The target was the transcriptional activator protein NhaR.

Target sequence: MSMSHINYNHLYYFWHVYKEGSVVGAAEALYLTPQTITGQIRALEERLQGKLFKRKGRGLEPSELGELVYRYADKMFTLSQEMLDIVNYRKESNLLFDVGVADALSKRLVSSVLNAAVVEGEPIHLRCFESTHEMLLEQLSQHKLDMIISDCPIDSTQQEGLFSVRIGECGVSFWCTNPPPEKPFPACLEERRLLIPGRRSMLGRKLLNWFNSQGLNVEILGEFDDAALMKAFGAMHNAIFVAPTLYAYDFYADKTVVEIGRVENVMEEYHAIFAERMIQHPAVQRICNTDYSALFSPAVR

Starting minibinder sequence: GRPSIRRLIIILQALLRFLPRMKRKMRELEREHKKALKKQKKYGLDPESVDYVFNIFMKIFQEMLNEIKKIIEEVIEEFLEEQ

This is the structural model for those sequences.
């Protein structure tokens, strides 16, 4: 018997209404009118001889039949999407590789990781997107991205079907322009105003906690997500600027920049995050099997 | 254009891993069906409705399984032609 007895569109619209929690939300997500969505759900209810939703005040709540149908539909559409991703990979003349990069990551780090994906003679088309970790995870779950490079770990209890491979880790360094402060590190940190990574970042929060743990009374002039801007502003104001140690590669182009201290227990850990379908992908294999350790150990200047 | 040998190997590996996962999900559906029949009073559902829903989705999964097997055969044929 063919699949023509059940309209996949009816099930697809139901699946979206369930997930969005409203007909209006589903209509917006699907670029349809609410009336169209309602009509499609009613058609499905007629074929199943039962209601899929019931009213809860002005909103919708799934019925017991709706809960059962959703459990089956969710399994079906999740697998169907994975199958389509595999088939689309087969049909492309160039291999698309869509990578999401968390905001405020070092460009040196990101370029080194992406460079591992590129091999001469292989048809690859990189597309790189920057966003917050949370938005990138959402896009990855929607199959809009093939991989994420991030400074945040995944929550294994909430992100089923995702894999994470550790790229490496990096502590922080403190820099200024010559001459350095007179007191030894870390006491010297109280002699000048500091520029730090934004407090919304995990590293910025860890850094603030570290200052407290050392009994340091630091004055923060500003919070910067962009390391080049941080360095430029720090030089103008004779401030101490703080970033992951790997930023030495960018800062030491300025011969006046010196490192005044390094703290390895205030660190970022970097991850490549991807779905199970990507485990055997050659670009993913190369990224995950490359040794990045030299990147995280720049010389002191 | 035509996919390279390396791309065909990746696709074949992905499809061959997908097939057992699909079969596992079908077995999960069967288990869920048995539970739904045993707990029909709790769900407030008629047993014939539970069977009807299950049969529809099982049929859909069977058709997907057949399509996957067909695609695997096509990829293997493309791989042999590239040799």
């Amino acid at each position: 018997m063919s699949m023509s007895h059940i309209n996949y569109n009816h099930l697809y619209y139901f699946w979206h209404v369930y997930k969005e929690g409203s007909v209006v939300g589903a209509a917006e997500a699907l670029y349809l009118t609410p009336q169209t969505i309602t009509g499609q759900i009613r058609a499905l209810e007629e074929r199943l001889q039962g209601k899929l939703f019931k009213r809860k005040g002005r909103g919708l709540e799934p019925s017991e039949l709706g809960e059962l149908v959703y459990r089956y539909a969710d399994k079906m559409f999740t697998l169907s999407q994975e199958m389509l991703d595999i088939v689309n990979y087969r049909k492309e003349s160039n291999l698309l590789f869509d990578v999401g990069v968390a905001d405020a990551l070092s460009k040196r780090l990101v370029s080194s990781v992406l460079n591992a994906a590129v091999v001469e003679g292989e048809p690859i088309h990189l597309r790189c997107f920057e966003s917050t970790h949370e938005m990138l995870l959402e896009q990855l779950s929607q199959h809009k991205l093939d991989m994420i490079i991030s400074d945040c770990p995944i929550d294994s209890t909430q992100q089923e079907g995702l894999f994470s491979v550790r790229i490496g880790e990096c502590g922080v360094s403190f820099w200024c322009t010559n001459p350095p402060p007179e007191k030894p590190f870390p006491a010297c940190l109280e002699e000048r105003r500091l520029l730090i990574p934004g407090r919304r970042s995990m590293l910025g929060r860890k850094l603030l906690n570290w200052f407290n743990s050392q009994g340091l009374n630091v004055e923060i002039l500003g919070e910067f997500d962009d390391a080049a801007l941080m360095k430029a502003f720090g030089a103008m104001h004779n401030a101490i600027f703080v970033a992951p140690t790997l930023y030495a590669y960018d800062f030491y182009a300025d011969k006046t920049v010196v490192e005044i201290g390094r703290v390895e227990n205030v660190m970022e850990e970097y991850h490549a995050i991807f779905a199970e379908r990507m485990i055997q992908h050659p670009a993913v294999q190369r990224i995950c099997n490359t040794d990045y350790s030299a990147l995280f150990s720049p010389a002191v200047r | 254009g035509r996919p390279s040998i390396r791309r065909l190997i990746i696709i074949l590996q992905a499809l061959l891993r997908f097939l057992p996962r699909m079969k596992r999900k079908m077995r999960e559906l069967e288990r869920e069906h048995k539970k739904a029949l045993k707990k029909q009073k709790k769900y407030g559902l008629d047993p014939e409705s539970v069977d009807y829903v299950f049969n529809i989705f099982m049929k859909i999964f069977q058709e997907m399984l057949n399509e996957i097997k067909k695609i695997i055969e096509e990829v293997i044929e493309e791989f042999l032609e590239e040799q």

The structures and binding effects described here were computed rather than measured, and are best read as informed guesses.

The first round changed isoleucine 56, which grazed the target's Leu48 from the binder's second helix, to phenylalanine. The binder bearing this mutation was predicted to stick about as well as the starting design, which remained the current lead. The ring reached the target's Leu11, a hydrophobic pairing that brought no evident advantage.

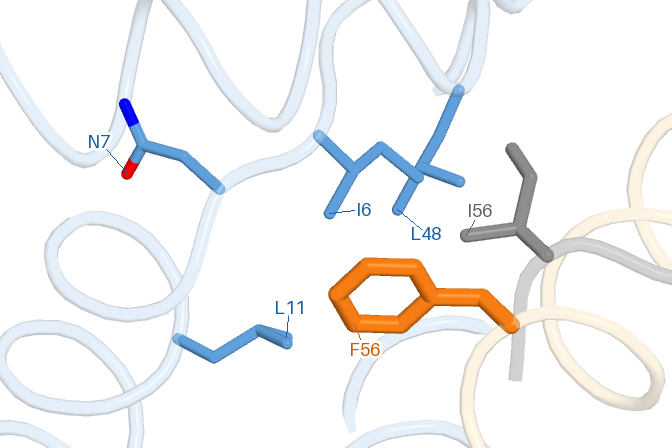
Isoleucine 56 to phenylalanine near the target's Leu11 and Leu48, with the old side chain in gray, the new one in orange and target residues in blue. Here and below, any dashes link polar atoms that lie close in one sampled model; the discussion ignores those that don't recur across predictions.

Round two combined alanine 14 to leucine, phenylalanine 18 to arginine and valine 53 to alanine. In the first helix, Ala14 had rested against the target's Ile86, and Phe18 against its Leu79, Glu82, Met83 and Ile86; Val53, in the second, met its Val69 and Tyr72. The mutations were expected to weaken binding greatly, and no reliable complex emerged. A charge on a largely hydrophobic patch was a plausible cause, as were crowding at position 14 and lost packing at 53.

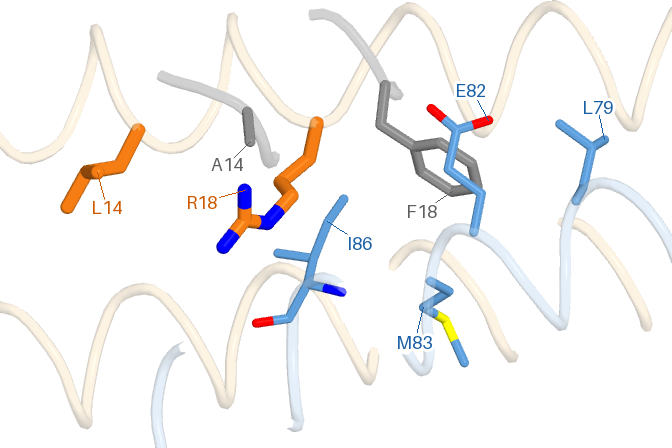
Phenylalanine 18 to arginine and alanine 14 to leucine, overlaid on the earlier pose beside the target's Leu79, Glu82, Met83 and Ile86.

Round three changed arginine 6 to valine, arginine 7 to isoleucine and leucine 29 to glutamine. Arg6 had formed a salt bridge with the target's Glu122, while lying near its like-charged Arg286. Arg7 touched the target's Tyr89 and hydrogen-bonded to its Glu92 backbone, and Leu29 leaned on its Tyr72. With these mutations, predicted affinity fell steeply and the binder's placement became uncertain. Exchanging polar for hydrophobic side chains, and the reverse, may have mismatched both ends of the first helix.

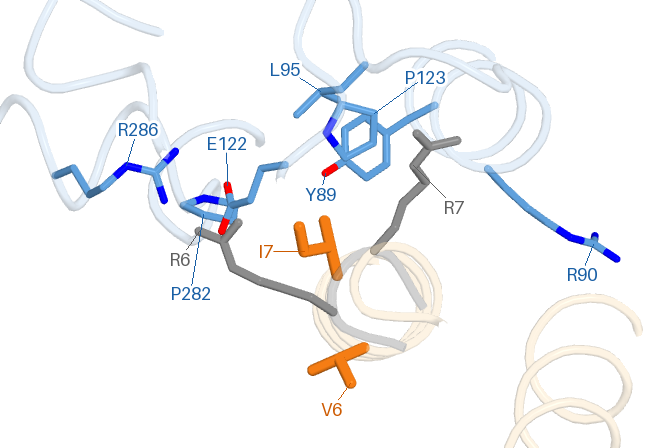
Arginine 7 to isoleucine and arginine 6 to valine, overlaid on the earlier pose near the target's Tyr89, Glu122 and Arg286.

Round four introduced arginine 17 to glutamine, phenylalanine 57 to histidine and isoleucine 60 to valine. Arg17 had only skirted the target's Glu276, Ile279 and Gln280. Phe57 sat among the target's Leu11, Val69, Tyr72, Ala73 and Met76, and Ile60 against its Tyr8 and Met76. This binder was predicted to hold less well than the current lead. Gln17 hydrogen-bonded to the target's Gln280 and Val60 kept its partners, while His57 bonded to the target's Ala73 backbone but lost Val69. A smaller, more polar ring may have suited that hydrophobic pocket poorly.

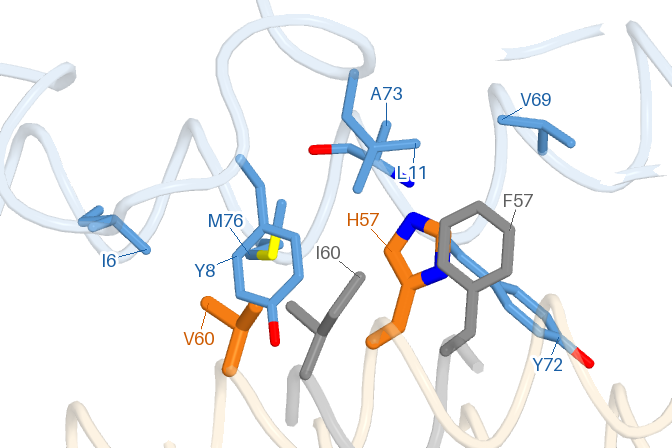
Phenylalanine 57 to histidine and isoleucine 60 to valine among the target's Tyr8, Leu11, Val69, Tyr72, Ala73 and Met76.

Round five changed phenylalanine 57, in the same pocket, to arginine, along with glutamate 63 to serine and isoleucine 71 to alanine. Glu63 had brushed the target's Met3, and Ile71 its Val87 and Arg90. The set was expected to weaken binding severely. No dependable structure resulted, but burying a charge at position 57 seemed the likeliest problem.

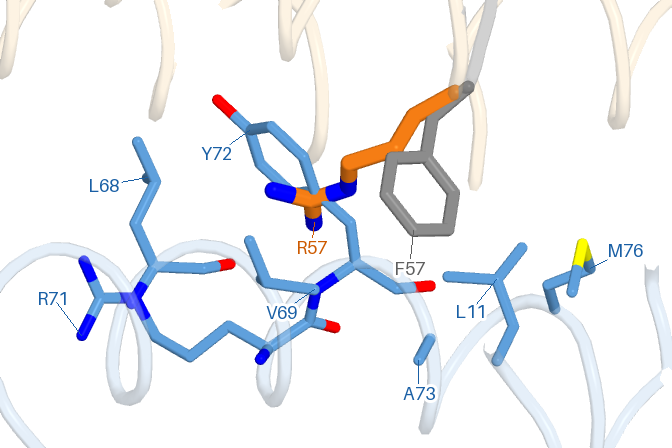
Phenylalanine 57 to arginine, overlaid on the earlier pose among the target's Leu11, Val69, Tyr72 and Met76.

Round six brought isoleucine 11 to tryptophan, histidine 33 to tryptophan and glutamate 63 to phenylalanine. Ile11 had lain against the target's Tyr89 and Arg90, whereas His33 and Glu63 only grazed its Tyr72 and Met3, respectively. Predicted affinity dropped sharply, and the binder could not be placed with confidence. The large rings may have been too bulky, particularly at the already engaged position 11.

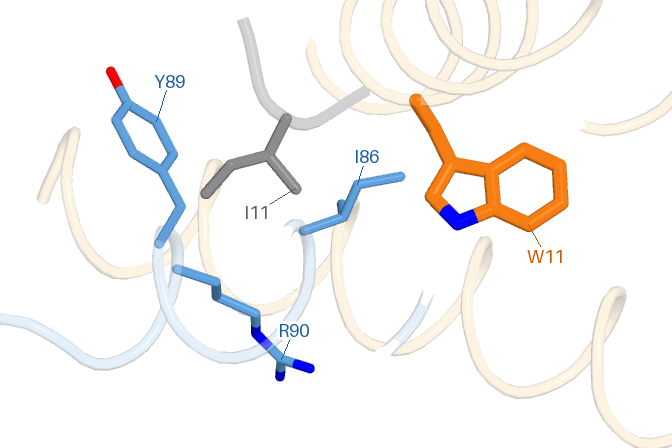
Isoleucine 11 to tryptophan, overlaid on the earlier pose beside the target's Ile86, Tyr89 and Arg90.

Round seven made leucine 29 to phenylalanine, lysine 59 to glutamate and glutamate 63 to aspartate. Leu29 had touched the target's Tyr72 and Glu63 had skimmed its Met3; Lys59 had no lasting partner. The variant was predicted to stick about as well as the current lead and was not adopted. Phe29 still met the target's Tyr72, Glu59 reached its Met3 and Ser4 backbone, and Asp63 hydrogen-bonded to its Tyr8. These peripheral gains were perhaps offset by lost packing elsewhere, including that of the binder's Val75 against the target's Arg90.

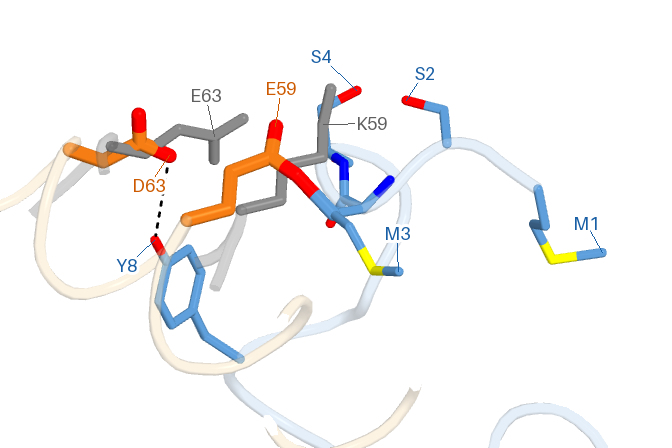
Lysine 59 to glutamate and glutamate 63 to aspartate near the target's Met3, Ser4 and Tyr8.

Round eight changed only isoleucine 60, the neighbor of the target's Tyr8 and Met76, to aspartate. The mutation was expected to weaken binding. Asp60 made only glancing contact with the target's Ser4, His5, Ile6 and Met76, suggesting that a short, charged side chain could not replace the hydrophobic packing.

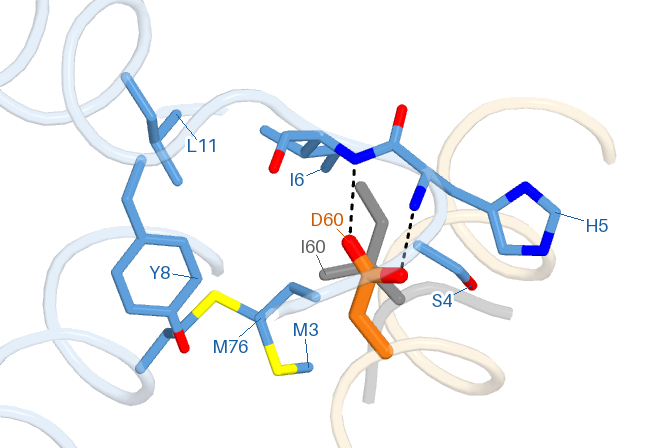
Isoleucine 60 to aspartate near the target's Ile6, Tyr8 and Met76.

Round nine changed arginine 6 to lysine, arginine 7 to glutamine and arginine 17 to glycine. Arg6 had paired with the target's Glu122, Arg7 had engaged its Tyr89 and Glu92, and Arg17 had lain loosely near its Gln280. Computed affinity fell. Lys6 and Gly17 found no stable partners, and Gln7 merely brushed the target's Tyr89. The lost polar contacts could have been responsible, as could glycine's tendency to destabilize a helix.

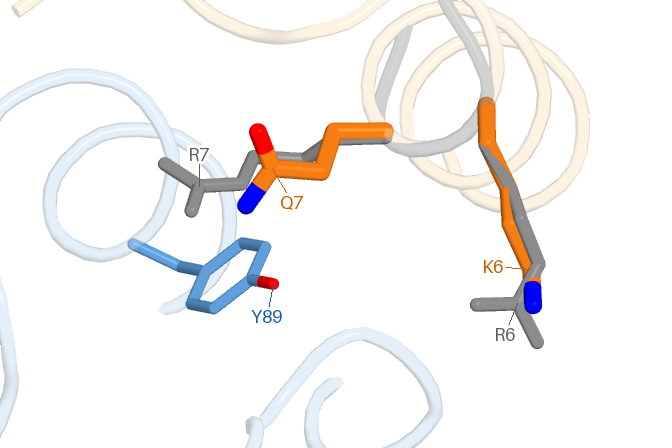
Arginine 7 to glutamine and arginine 6 to lysine near the target's Tyr89, with the old binder overlaid on the new pose.

Round ten made the single mutation phenylalanine 57 to tyrosine, in the pocket lined by the target's Leu11, Val69, Tyr72, Ala73 and Met76. This binder was predicted to stick less well than the current lead, and its position was uncertain. Since only a hydroxyl had been added, the pocket apparently had little room or tolerance for a polar group there.

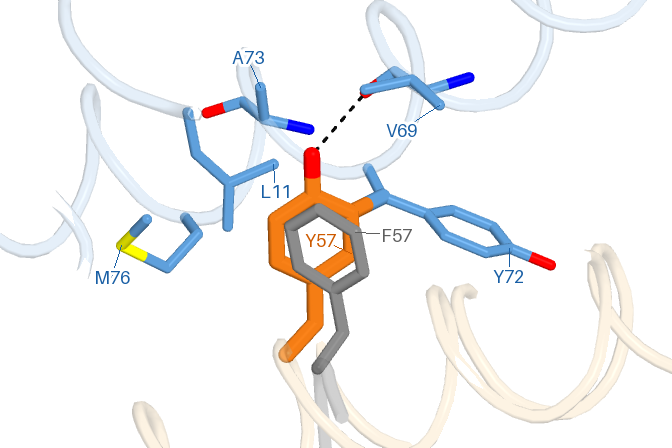
Phenylalanine 57 to tyrosine among the target's Leu11, Val69, Tyr72, Ala73 and Met76.

Round eleven changed phenylalanine 54, which only just reached the target's Tyr72, to histidine. The mutation was expected to improve binding, and the variant became the current lead. His54 both lay against that tyrosine and hydrogen-bonded to it, probably because imidazole offers a flat ring together with a partner for the hydroxyl. Nearby contacts also rearranged: the binder's Leu45 reached the target's Leu68, while its Glu32 lost a salt bridge to the target's Arg71.

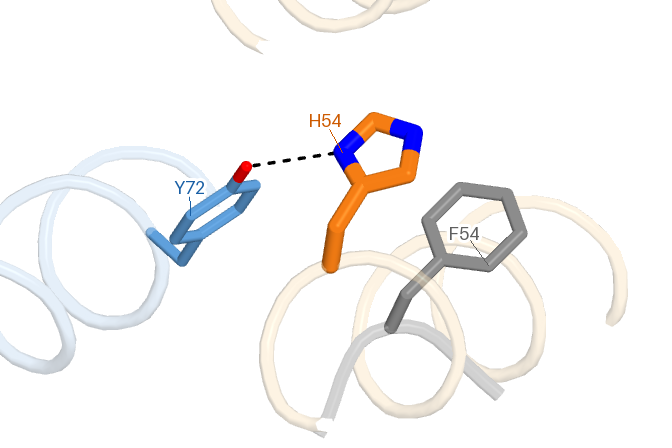
Phenylalanine 54 to histidine beside the target's Tyr72.

Round twelve combined methionine 22 to valine, lysine 25 to threonine and isoleucine 56 to phenylalanine. In the current lead, Met22 grazed the target's Leu79, Lys25 formed a salt bridge with its Glu160, and Ile56 touched its Ile6. Predicted affinity rose, and all three mutations were carried forward. Val22 remained marginal, Thr25 settled against the target's Lys75 and Leu79, and Phe56 again reached its Leu11. Closer packing may have helped, but no one mutation could be credited, and Phe56 alone had made no clear difference earlier.

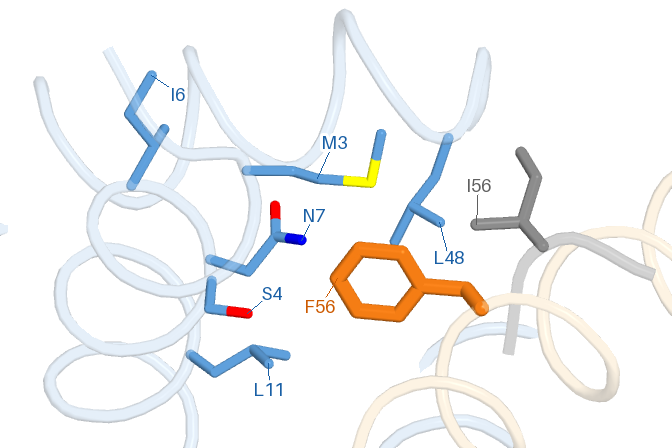
Isoleucine 56 to phenylalanine near the target's Ile6, Leu11 and Leu48.

Round thirteen changed phenylalanine 18 to alanine, phenylalanine 57 to methionine and methionine 64 to leucine. Phe18 had covered the target patch from Leu79 to Ile86, Phe57 had filled its pocket, and Met64 had touched the target's Leu79 and Ser80. This binder was predicted to hold far less well than the current lead. Ala18 lost its grip entirely, Met57 kept only the target's Leu11 and Tyr72, and Leu64 only its Leu79. Hydrophobicity without the right size and shape was apparently insufficient.

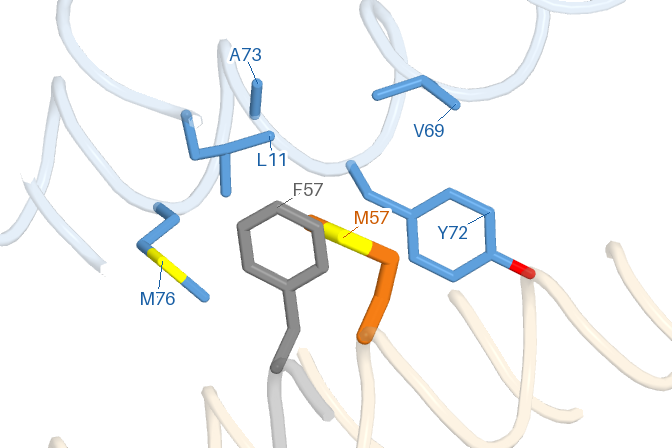
Phenylalanine 57 to methionine among the target's Leu11, Val69, Tyr72, Ala73 and Met76.

Round fourteen introduced arginine 7 to glutamate, phenylalanine 57 to isoleucine and isoleucine 60 to valine. Arg7 had touched the target's Tyr89 and formed a salt bridge with its Glu92, while Phe57 and Ile60 flanked its Met76, with Ile60 also reaching Tyr8. The mutations were expected to weaken binding greatly. The binder shifted, Glu7 lost the salt bridge, Ile57 retained only the target's Tyr72 and Met76, and Val60 only Met76. Charge reversal and an underfilled pocket could both have contributed.

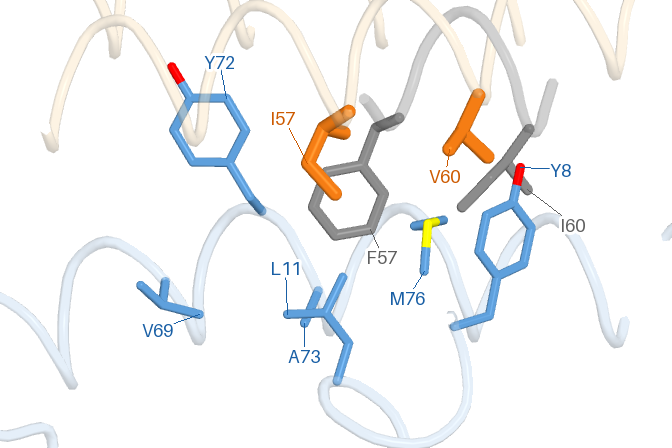
Phenylalanine 57 to isoleucine and isoleucine 60 to valine near the target's Tyr8, Leu11, Tyr72 and Met76.

Round fifteen made isoleucine 10 to leucine, arginine 24 to tyrosine and leucine 29 to phenylalanine. Ile10 had rested on the target's Tyr89 and Leu29 on its Tyr72 and Lys75; Arg24 had no regular partner. Modelled affinity fell. The binder moved, with Tyr24 reaching the target's Ser141 and Gln142, Phe29 keeping its partners, and Leu10 only skimming the target's Ser93 and Leu95. The binder's Ile11 also left the target's Tyr89 and Arg90, a loss that may have outweighed new salt bridges from the binder's Arg17.

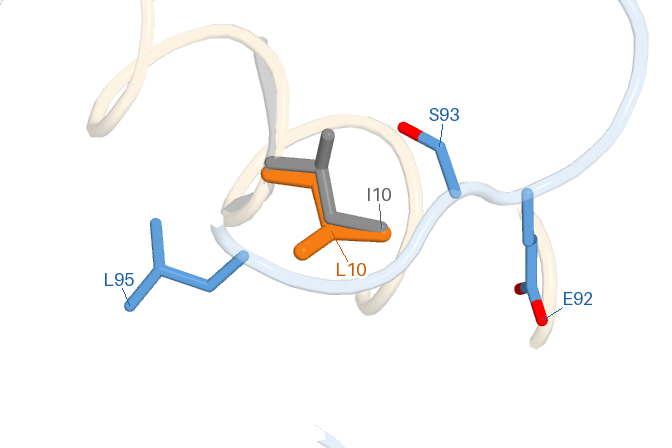
Isoleucine 10 to leucine near the target's Glu92, Ser93 and Leu95, with the old binder overlaid on the new pose.

Round sixteen changed arginine 21 to lysine, serine 49 to lysine and isoleucine 71 to methionine. Arg21 had paired with the target's Glu82 and touched its Arg277, Ser49 had lacked a steady partner, and Ile71 had grazed the target's Met83, Val87 and Arg90. The binder bearing these mutations was predicted to stick better and became the current lead. In a shifted arrangement, Lys21 kept the salt bridge, Lys49 hydrogen-bonded to the backbone of the target's Leu48 and Gln49 and lay against its Leu65, and Met71 met its Met83 and Val87. Longer side chains at 49 and 71 plausibly closed gaps, although their contributions were not separated.

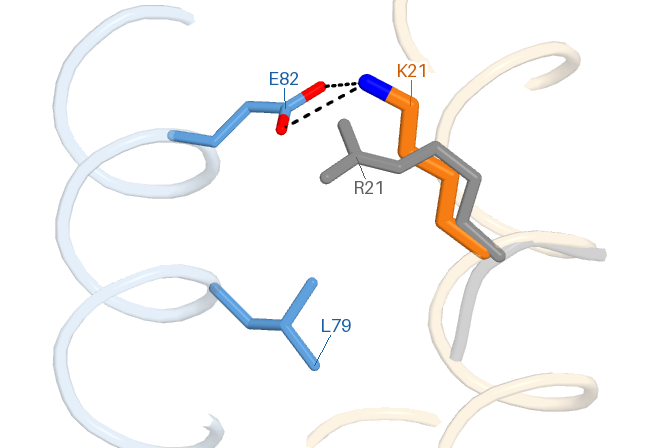
Arginine 21 to lysine near the target's Leu79 and Glu82, with the old binder overlaid on the new pose.

This design was the best overall, carrying the mutations of rounds eleven, twelve and sixteen. It had a confidently modelled interface and was predicted to bind far better than the starting design.

Final sequence: GRPSIRRLIIILQALLRFLPKVKRTMRELEREHKKALKKQKKYGLDPEKVDYVHNFFMKIFQEMLNEIKKMIEEVIEEFLEEQ

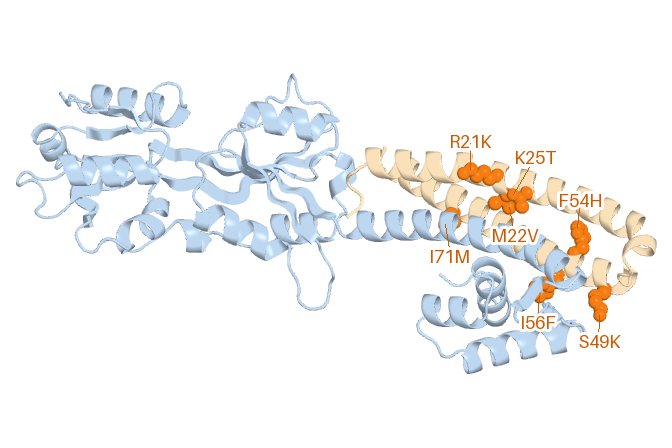
The final complex, with the target in pale blue, the binder in pale orange and side chains that differ from the start as orange spheres.

Taken together, the predictions favored a binder that covered the target's helical face from Leu65 to Arg90 with well-fitted hydrophobic side chains. Binder position 57 called for phenylalanine, in the pocket formed by the target's Leu11, Val69, Tyr72, Ala73 and Met76. Every variant that replaced it fared worse, though only tyrosine was tried alone. The binder's Phe18 appeared to play a similar part over the target's Leu79 to Ile86, supported by hydrophobic residues at binder positions 10, 11, 53, 60, 61 and 64.

At the margins, the predictions favored histidine at binder position 54, beside the target's Tyr72. The best design also had lysine at 49 to reach the target's backbone, methionine at 71, a positive charge at 21 facing the target's Glu82, and glutamates at 74 and 78 facing its Arg90. The predictions argued against charged or smaller side chains in the hydrophobic center and, less conclusively, against replacing the binder's Arg7, adding bulk at its position 11, or gaining outlying contacts at the expense of central ones.